Target, human SH3 domain-binding glutamic acid-rich-like protein 3: SGLRVYSTSVTGSREIKSQQSEVTRILDGKRIQYQLVDISQDNALRDEMRALAGNPKATPPQIVNGDQYCGDYELFVEAVEQNTLQEFLKLA

Starting antibody Fv: VH: EVQLVQSGAEVKKPGASVKVSCKASGYTFTWYRYHWVRQAPGQGLEWIGGIYPNINHTKYRRKFQGRVTMTADTSTSTVYMELSSLRSEDTAVYYCTRFERSPDLDALDYWGQGTLVTVSS VL: DVQVTQSPSSLSASVGDRVTITCRSSQSLTYFFGYNRLSWYLHKPGKAPQLLIYGASNRASGVPDRFSGSGSGTDFTLTISSLQPEDFATYYCLQHYVLRFTFGQGTKVEIK

Structure prediction before any mutation:
């Protein structure tokens, strides 16, 4: 029912830190409301993220709206660059 | 063992189309993105575009937009690249390659053997 | 669009030489937390390209330790500390950003 960004507060990966920071910074800058879901708090949240993404290798950030998968970091940034972010986030 | 096996060489006339296949094995096909890269004679490597079969998402280099179509068949673990309205400058070896997205490993880690496409009048 | 330029375009070297190849981009390839979006590839005629270095400085699995990468921002370097006969090839850097890829023009390393 609402926009969620899966993230992790516990990671040694520069890639994950960079990517999830970029997603949240852009959403914040555009004043788009979302829930940040920290998968480090519960293995069930990581499993949920991976199930929604349809990929057991999926890593944060992953973006969903309700029960609909929107996409990963690459698709998010592509949507920003093509000015299709509302469609990507399934807000329209 | 990870493998990407491409279809054989093609000879085409200007104005025709070519469709090159790339069959993945040794891993789960839908977990990865695939890209096509070509090398014309005497030239460097040139990225053409890519596809994420899991969600059927494609992205093409602007130069090829309108002439290239990439598709995937998950039942055969195969990606395809079709290039239309061929010109002599499209003569090249075409490679498929897999983009690895493991944390801190963002790179084209496995490559097909290449497919020579020759466009001659 | 990001431009990527390698230097030199070609070089001649002997077995045992130290070889340095540079890659420069028109924009920084270093992102939040020092994440570098640059990789290096080796390409021999008749063979597929082969990944050498990812994240600017990390050797791929199976790559000999004579290969090393360094750099950040707009300037990156591939070094071969002691050139071996199998290292005569063309080397490419690749910048990537969100499914868009730009190869450098390549550096051909030839036997002297």
């Amino acid at each position: 029912s609402g926009l969620r960004v899966y993230s992790t507060s516990v990671t040694g990966s520069r890639e994950i830190k960079s990517q999830q920071s970029e997603v949240t910074r852009i959403l914040d800058g555009k004043r788009i409301q979302y829930q940040l879901v920290d998968i480090s708090q519960d293995n069930a949240l990581r499993d949920e993220m991976r199930a929604l993404a349809g990929n057991p290798k999926a890593t944060p950030p992953q973006i969903v709206n309700g029960d609909q998968y929107c996409g990963d970091y690459e698709l998010f940034v592509e949507a920003v660059e093509q000015n299709t972010l509302q469609e990507f986030l399934k807000l329209a | 063992e990870v493998q990407l096996v491409q279809s054989g060489a093609e000879v085409k006339k200007p104005g025709a189309s070519v469709k090159v296949s790339c069959k993945a094995s040794g891993y789960t096909f839908t977990w990865y993105r695939y890209h096509w890269v070509r090398q014309a004679p005497g030239q460097g490597l040139e990225w053409i575009g890519g596809i994420y079969p899991n969600i059927n998402h494609t992205k093409y280099r602007r130069k090829f937009q309108g002439r290239v179509t990439m598709t995937a068949d998950t039942s055969t673990s195969t990606v395809y690249m079709e290039l239309s309205s061929l010109r002599s400058e499209d003569t090249a070896v075409y490679y498929c390659t897999r983009f690895e997205r493991s944390p801190d490993l963002d790179a084209l880690d496995y490559w097909g053997q290449g497919t020579l496409v020759t466009v001659s009048s | 669009d990001v431009q990527v330029t390698q230097s030199p375009s070609s070089l001649s070297a002997s077995v045992g030489d130290r070889v340095t190849i540079t890659c420069r981009s028109s924009q920084s390839l270093t992102y939040f937390f020092g994440y570098n979006r640059l990789s290096w590839y080796l390409h021999k005629p008749g063979k597929a390209p082969q990944l050498l270095i990812y994240g600017a400085s990390n050797r791929a699995s199976g790559v000999p330790d004579r290969f090393s990468g360094s750099g950040s921002g707009t300037d990156f370097t591939l070094t071969i500390s002691s050139l071996q006969p199998e290292d005569f090839a063309t080397y490419y850097c690749l910048q990537h950003y969100v499914l868009r890829f730009t190869f450098g023009q390549g550096t051909k390393v030839e036997i002297k």

The site was largely acidic. Helices presented Glu15, Glu22, Glu74, Glu78 and Glu81 alongside Tyr73, Leu75 and Val77, while loops supplied Asn55, Lys57 and Asp72. Target residues carry no prefix; H: and L: mark the antibody's heavy and light chains, each numbered sequentially. All structures and binding outcomes were predicted in silico, not measured.

## Variant 1

H:T58N + H:D104Y + L:G34D underperformed the starting design. In CDR-H3, H:Asp104 had hydrogen-bonded to Ser13 and the backbone of Arg14 and Glu15; tyrosine kept only the Ser13 bond. L:Asp34 brought negative charge near Glu15, H:Asn58 grazed Glu78, and the antibody shifted. Both lost bonds and repulsion may have contributed.

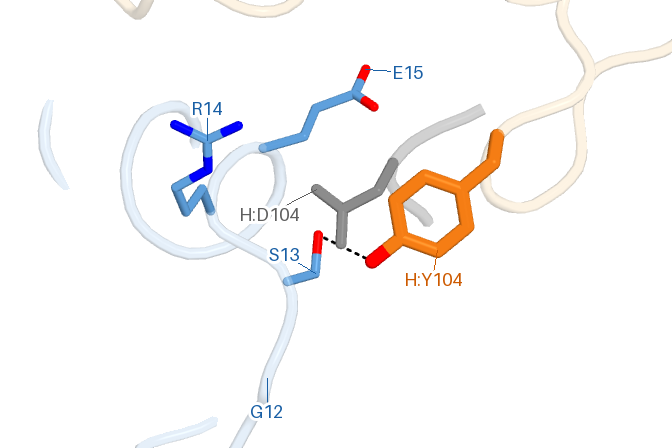
H:D104Y, old side chain gray and new orange, with target Gly12, Ser13, Arg14 and Glu15 in blue. The close-ups each come from a single predicted structure, whose polar contacts are dashed; the text counts only contacts that most of the models share.

## Variant 2

H:H57F + L:F32Y + L:R37L also underperformed. Leucine in CDR-L1 could replace neither L:Arg37's salt bridge to Glu22 nor its hydrogen bond to Tyr73. In a shifted pose, L:Tyr32 packed against Ser18 alone, and H:Phe57 retained Leu75 but lost histidine's bond to Glu78. Leaving polar groups unpartnered was a plausible cost.

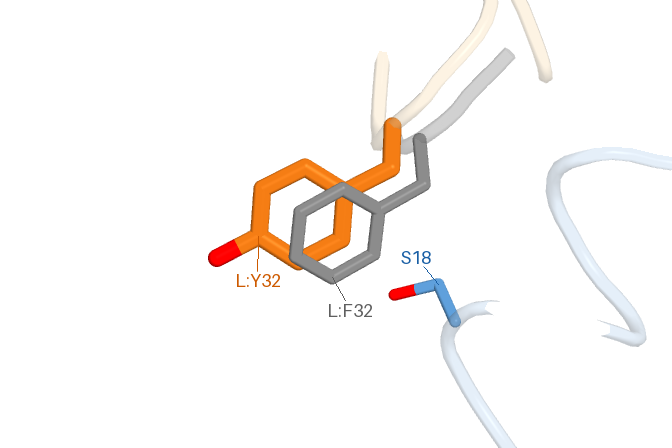
L:F32Y beside target Ser18, with the old binder overlaid on the new pose.

## Variant 3

The single swap H:D106Y underperformed in silico. It replaced a CDR-H3 aspartate near Glu15 and Glu74 with a ring that lay against Glu15 and hydrogen-bonded to Gln19 and Glu74. However, H:Arg101 exchanged its Glu15 salt bridge for one to Asp72, and H:Lys59 lost its bridge to Glu78. These rearrangements may have outweighed the relief of repulsion.

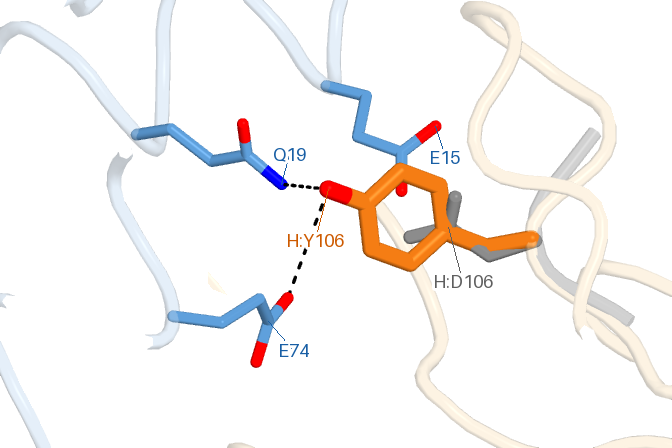
H:D106Y with target Glu15, Gln19 and Glu74.

## Variant 4

With H:L105N + L:Y35H + L:R37W, the antibody again underperformed the start. The pose moved, and L:Trp37 rested on Glu74 without a charge to complement it. L:His35 lost tyrosine's packing against Arg14, Glu15 and Ser18, while H:Asn105 made no lasting contact.

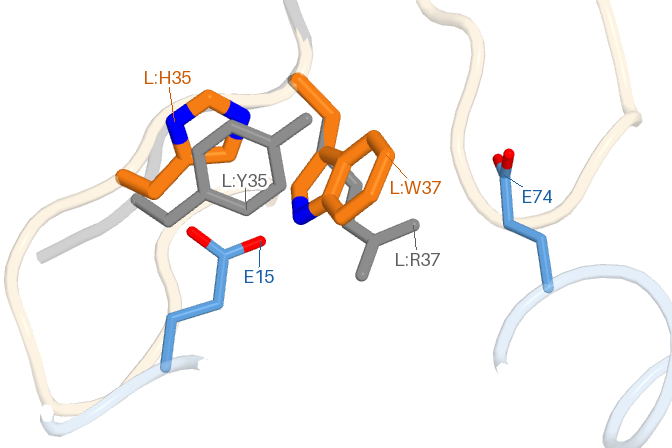
L:R37W + L:Y35H near target Glu15 and Glu74, with the old binder overlaid on the new pose.

## Variant 5

H:W31Q + H:P103R + L:Y97V underperformed by a wide margin. H:Trp31 had covered the Asn55–Lys57 loop, H:Pro103 had packed against Ile16 and Thr59, and L:Tyr97 had skimmed the helices. The variant could not be placed reliably, so its contacts offered no explanation.

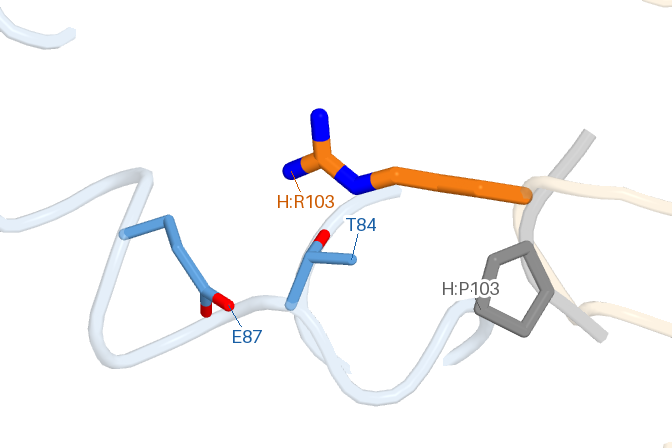
H:P103R with target Thr84 and Glu87, the old binder overlaid on the new pose.

## Variant 6

H:N54Q + L:Y31G + L:R37K outperformed the start and became the best design so far. L:Lys37 kept the positive charge but paired with Glu15 instead of Glu22. H:Gln54 lost a bond to Ala53's backbone, and L:Gly31 removed a ring that had only brushed Ser18. As the antibody resettled, H:Tyr52 met Leu75 and H:Ser102 met Lys57. The benefit may have come from this new seating, though no swap was isolated.

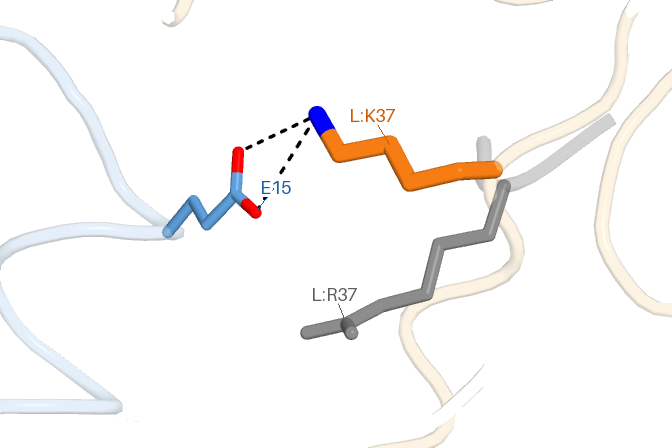
L:R37K beside target Glu15, with the old binder overlaid on the new pose.

## Variant 7

Adding H:I55V gave a design that outperformed variant 6, and the swap was kept. In CDR-H2, isoleucine had contacted Tyr69 and Leu75; valine, one carbon smaller, retained only Tyr69. Neighbouring H:Gln54 now reached Tyr69 and bonded to Ala53's backbone, although H:His57 lost its bond to Glu78. The smaller side chain perhaps let the loop fit more closely.

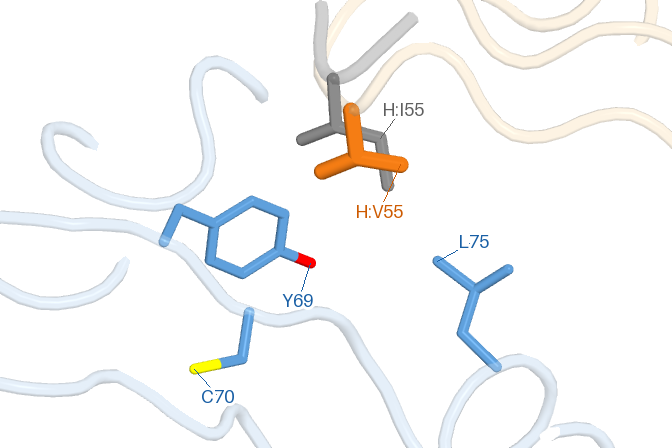
H:I55V with target Tyr69, Cys70 and Leu75.

## Variant 8

H:S102N underperformed variant 7. Serine had packed against Lys57, which the larger asparagine hardly touched. The pose shifted, giving H:Trp31 more loop contacts but breaking the H:Arg33 salt bridge to Glu74 and separating H:Gln54 from Tyr69. The cost seemed to extend beyond the swapped position.

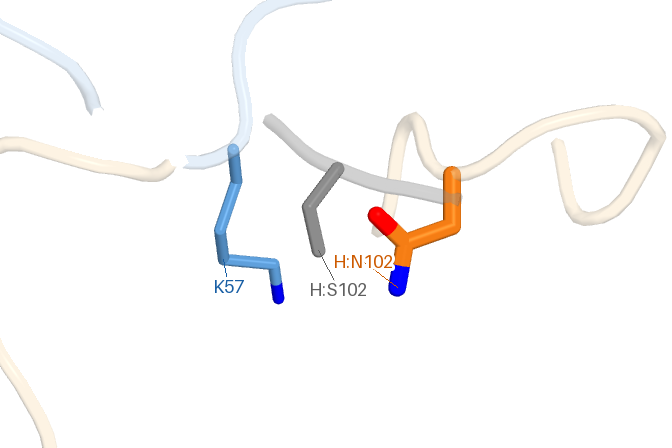
H:S102N beside target Lys57.

## Variant 9

H:S102Y + H:P103Y + L:R100H roughly matched variant 7 and was not kept. H:Tyr102 added a hydrogen bond to Lys57, but H:Glu100 lost its salt bridge there, and H:Tyr103 gave up proline's contact with Thr59. In CDR-L3, L:His100 replaced bridges to Glu78 and Glu81 with a hydrogen bond to Glu81. New CDR-H1 bonds to Asn55 and Lys57 may have helped balance these losses.

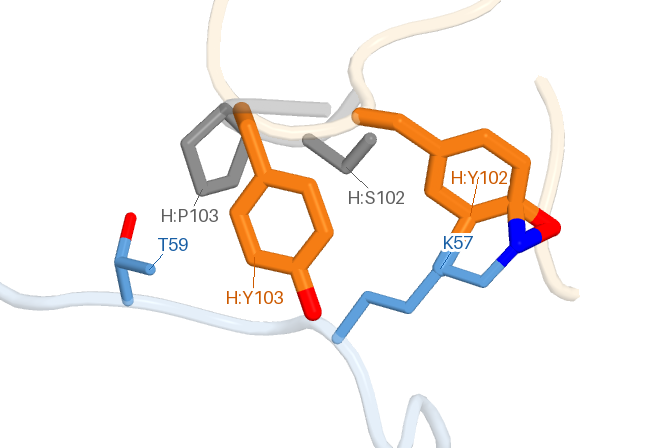
H:S102Y + H:P103Y with target Lys57 and Thr59.

## Variant 10

H:H57R + L:Y35Q + L:V98W greatly underperformed the best design so far. Previously, H:His57 had rested on Leu75, L:Tyr35 on Arg14, and L:Val98 on Glu74 and Val77. Tryptophan may have been too bulky against that helix, but no dependable pose emerged to support this reading.

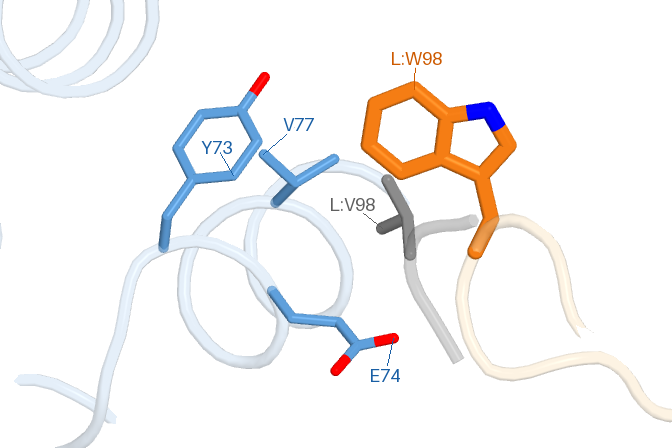
L:V98W with target Tyr73, Glu74 and Val77.

## Variant 11

H:R101Y + L:F32Q + L:F33R slightly outperformed variant 7 and was carried forward. Neither CDR-L1 phenylalanine had still held a steady contact. L:Arg33 now bridged Glu22 and Glu81, hydrogen-bonded to Tyr73 and lay against Val77, while L:Gln32 touched the target only lightly. H:Tyr101 packed against Asp72 and Glu74 but surrendered arginine's bridges to Glu15 and Glu74, which may have limited the gain.

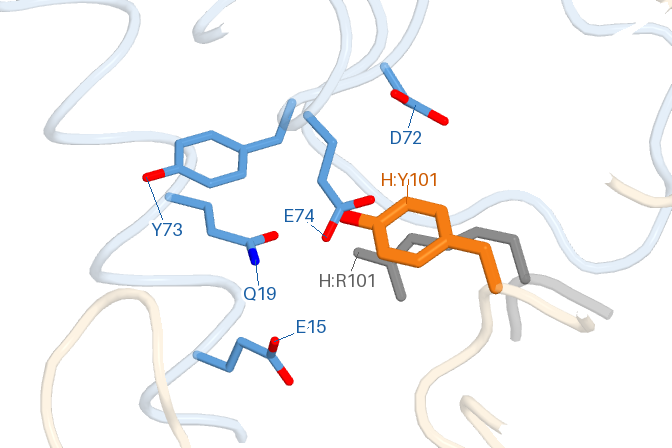
H:R101Y with target Glu15, Gln19, Asp72, Tyr73 and Glu74.

## Variant 12

L:R33K + L:Y35N + L:R100T underperformed variant 11. Although still positive, L:Lys33 left Glu22 and Glu81 for Glu15, to which L:Asn35 also bonded. Short, neutral L:Thr100 lost the bridges to Glu78 and Glu81. Extra partners for Glu15 apparently did not compensate for abandoning the other glutamates.

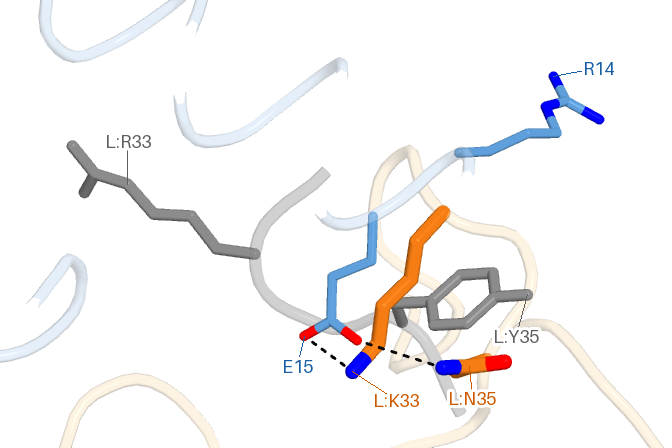
L:R33K + L:Y35N near target Arg14 and Glu15, with the old binder overlaid on the new pose.

## Variant 13

The combination H:Y32D + H:R33K + H:V55F underperformed severely. H:Tyr32 had only grazed Lys57, but H:Arg33 had bridged Asp72 and Glu74, and H:Val55 had fitted against Tyr69. Disturbed charge pairing or crowding by phenylalanine were possible causes, although the new pose was too uncertain to tell.

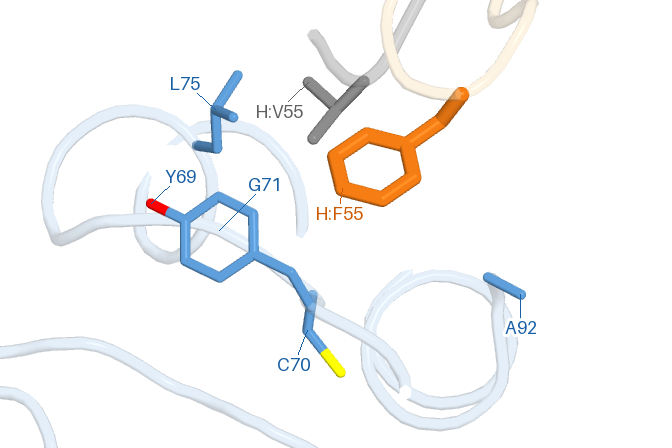
H:V55F with target Tyr69, Cys70, Gly71, Leu75 and Ala92.

## Variant 14

On its own, L:Y35R underperformed variant 11. Arginine preserved tyrosine's packing against Glu15 and added a salt bridge. Elsewhere, L:Arg33 lost its bridge to Glu22 and H:Trp31 its packing against Asn55. Since Glu15 already had a partner in L:Lys37, another cation may have added less than it disturbed.

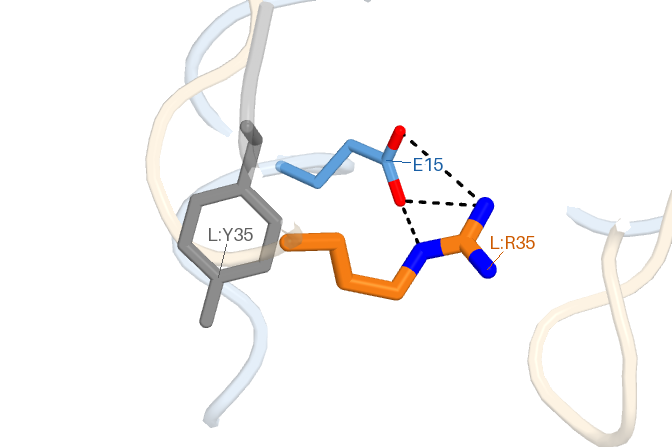
L:Y35R beside target Glu15.

## Variant 15

L:Q32L performed about level with variant 11 and was not adopted. Glutamine had brushed Ser18, Glu22 and Arg25, while leucine made no persistent contact. The position appeared peripheral in this pose, tolerating either a polar or a hydrophobic side chain.

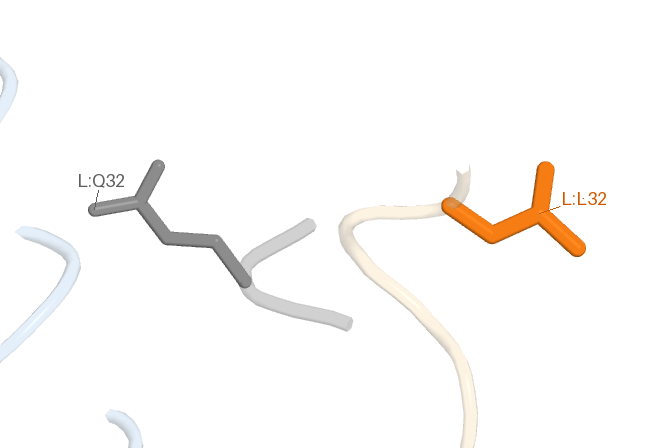
L:Q32L, with the old binder overlaid on the new pose and no target residue near enough to draw.

## Variant 16

L:R33Y underperformed variant 11 by a large margin in silico. Tyrosine lay against Arg14, Lys17 and Ser18, forfeiting arginine's contacts with Glu22, Tyr73, Val77 and Glu81. L:Lys37 also lost its bridge to Glu15. This single swap showed the importance of L:Arg33 in this design, probably because a neutral ring could not span two carboxylates as guanidinium did.

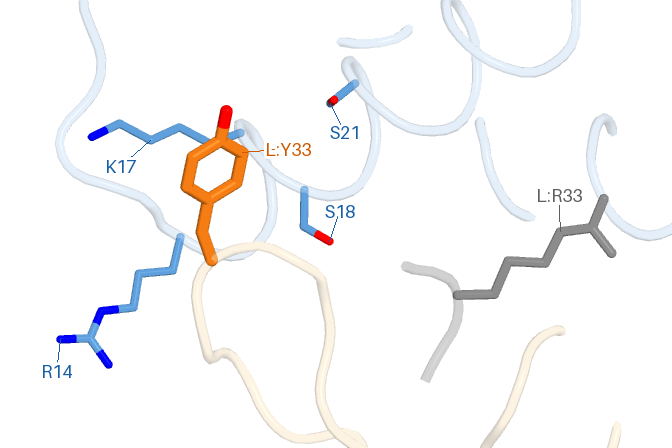
L:R33Y near target Arg14, Lys17, Ser18 and Ser21, with the old binder overlaid on the new pose.

## The resulting design

Variant 11 was the best overall and far outperformed the start in silico. It carried H:N54Q + H:I55V + H:R101Y + L:Y31G + L:F32Q + L:F33R + L:R37K.

Final sequence: VH: EVQLVQSGAEVKKPGASVKVSCKASGYTFTWYRYHWVRQAPGQGLEWIGGIYPQVNHTKYRRKFQGRVTMTADTSTSTVYMELSSLRSEDTAVYYCTRFEYSPDLDALDYWGQGTLVTVSS VL: DVQVTQSPSSLSASVGDRVTITCRSSQSLTGQRGYNKLSWYLHKPGKAPQLLIYGASNRASGVPDRFSGSGSGTDFTLTISSLQPEDFATYYCLQHYVLRFTFGQGTKVEIK

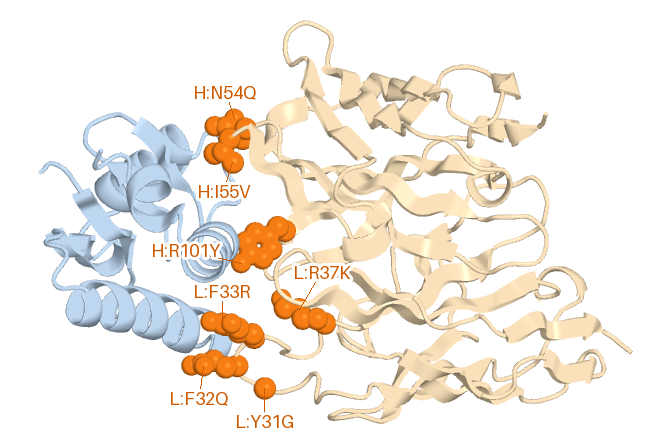
The final complex, with the target pale blue, the binder pale orange and side chains that differ from the start as orange spheres.

The predictions favoured positive side chains distributed across the acidic site. The clearest case was L:Arg33 between Glu22 and Glu81. Contacts and combined swaps also supported L:Lys37 at Glu15, H:Arg33 at Asp72 and Glu74, and L:Arg100 at Glu78 and Glu81, although histidine was tolerated at that last position in one combination. H:Lys59 paired with Glu78, and H:Glu100 with the basic Lys57.

Around these charges, the modelled interface favoured compact hydrophobic residues: H:Val55 against Tyr69 and, less certainly, L:Val98 against Val77. Aromatic rings supplied further packing, with H:Trp31 on Asn55 and Pro56, H:Tyr52 on Leu75, and L:Tyr35 on Glu15.

The predictions argued against replacing L:Arg33 or L:Tyr35 and, from combined swaps only, against neutral residues in place of L:Lys37 or large rings in place of either valine. They also disfavoured swaps such as H:D106Y and L:Y35R, which gained local contacts while established salt bridges broke elsewhere.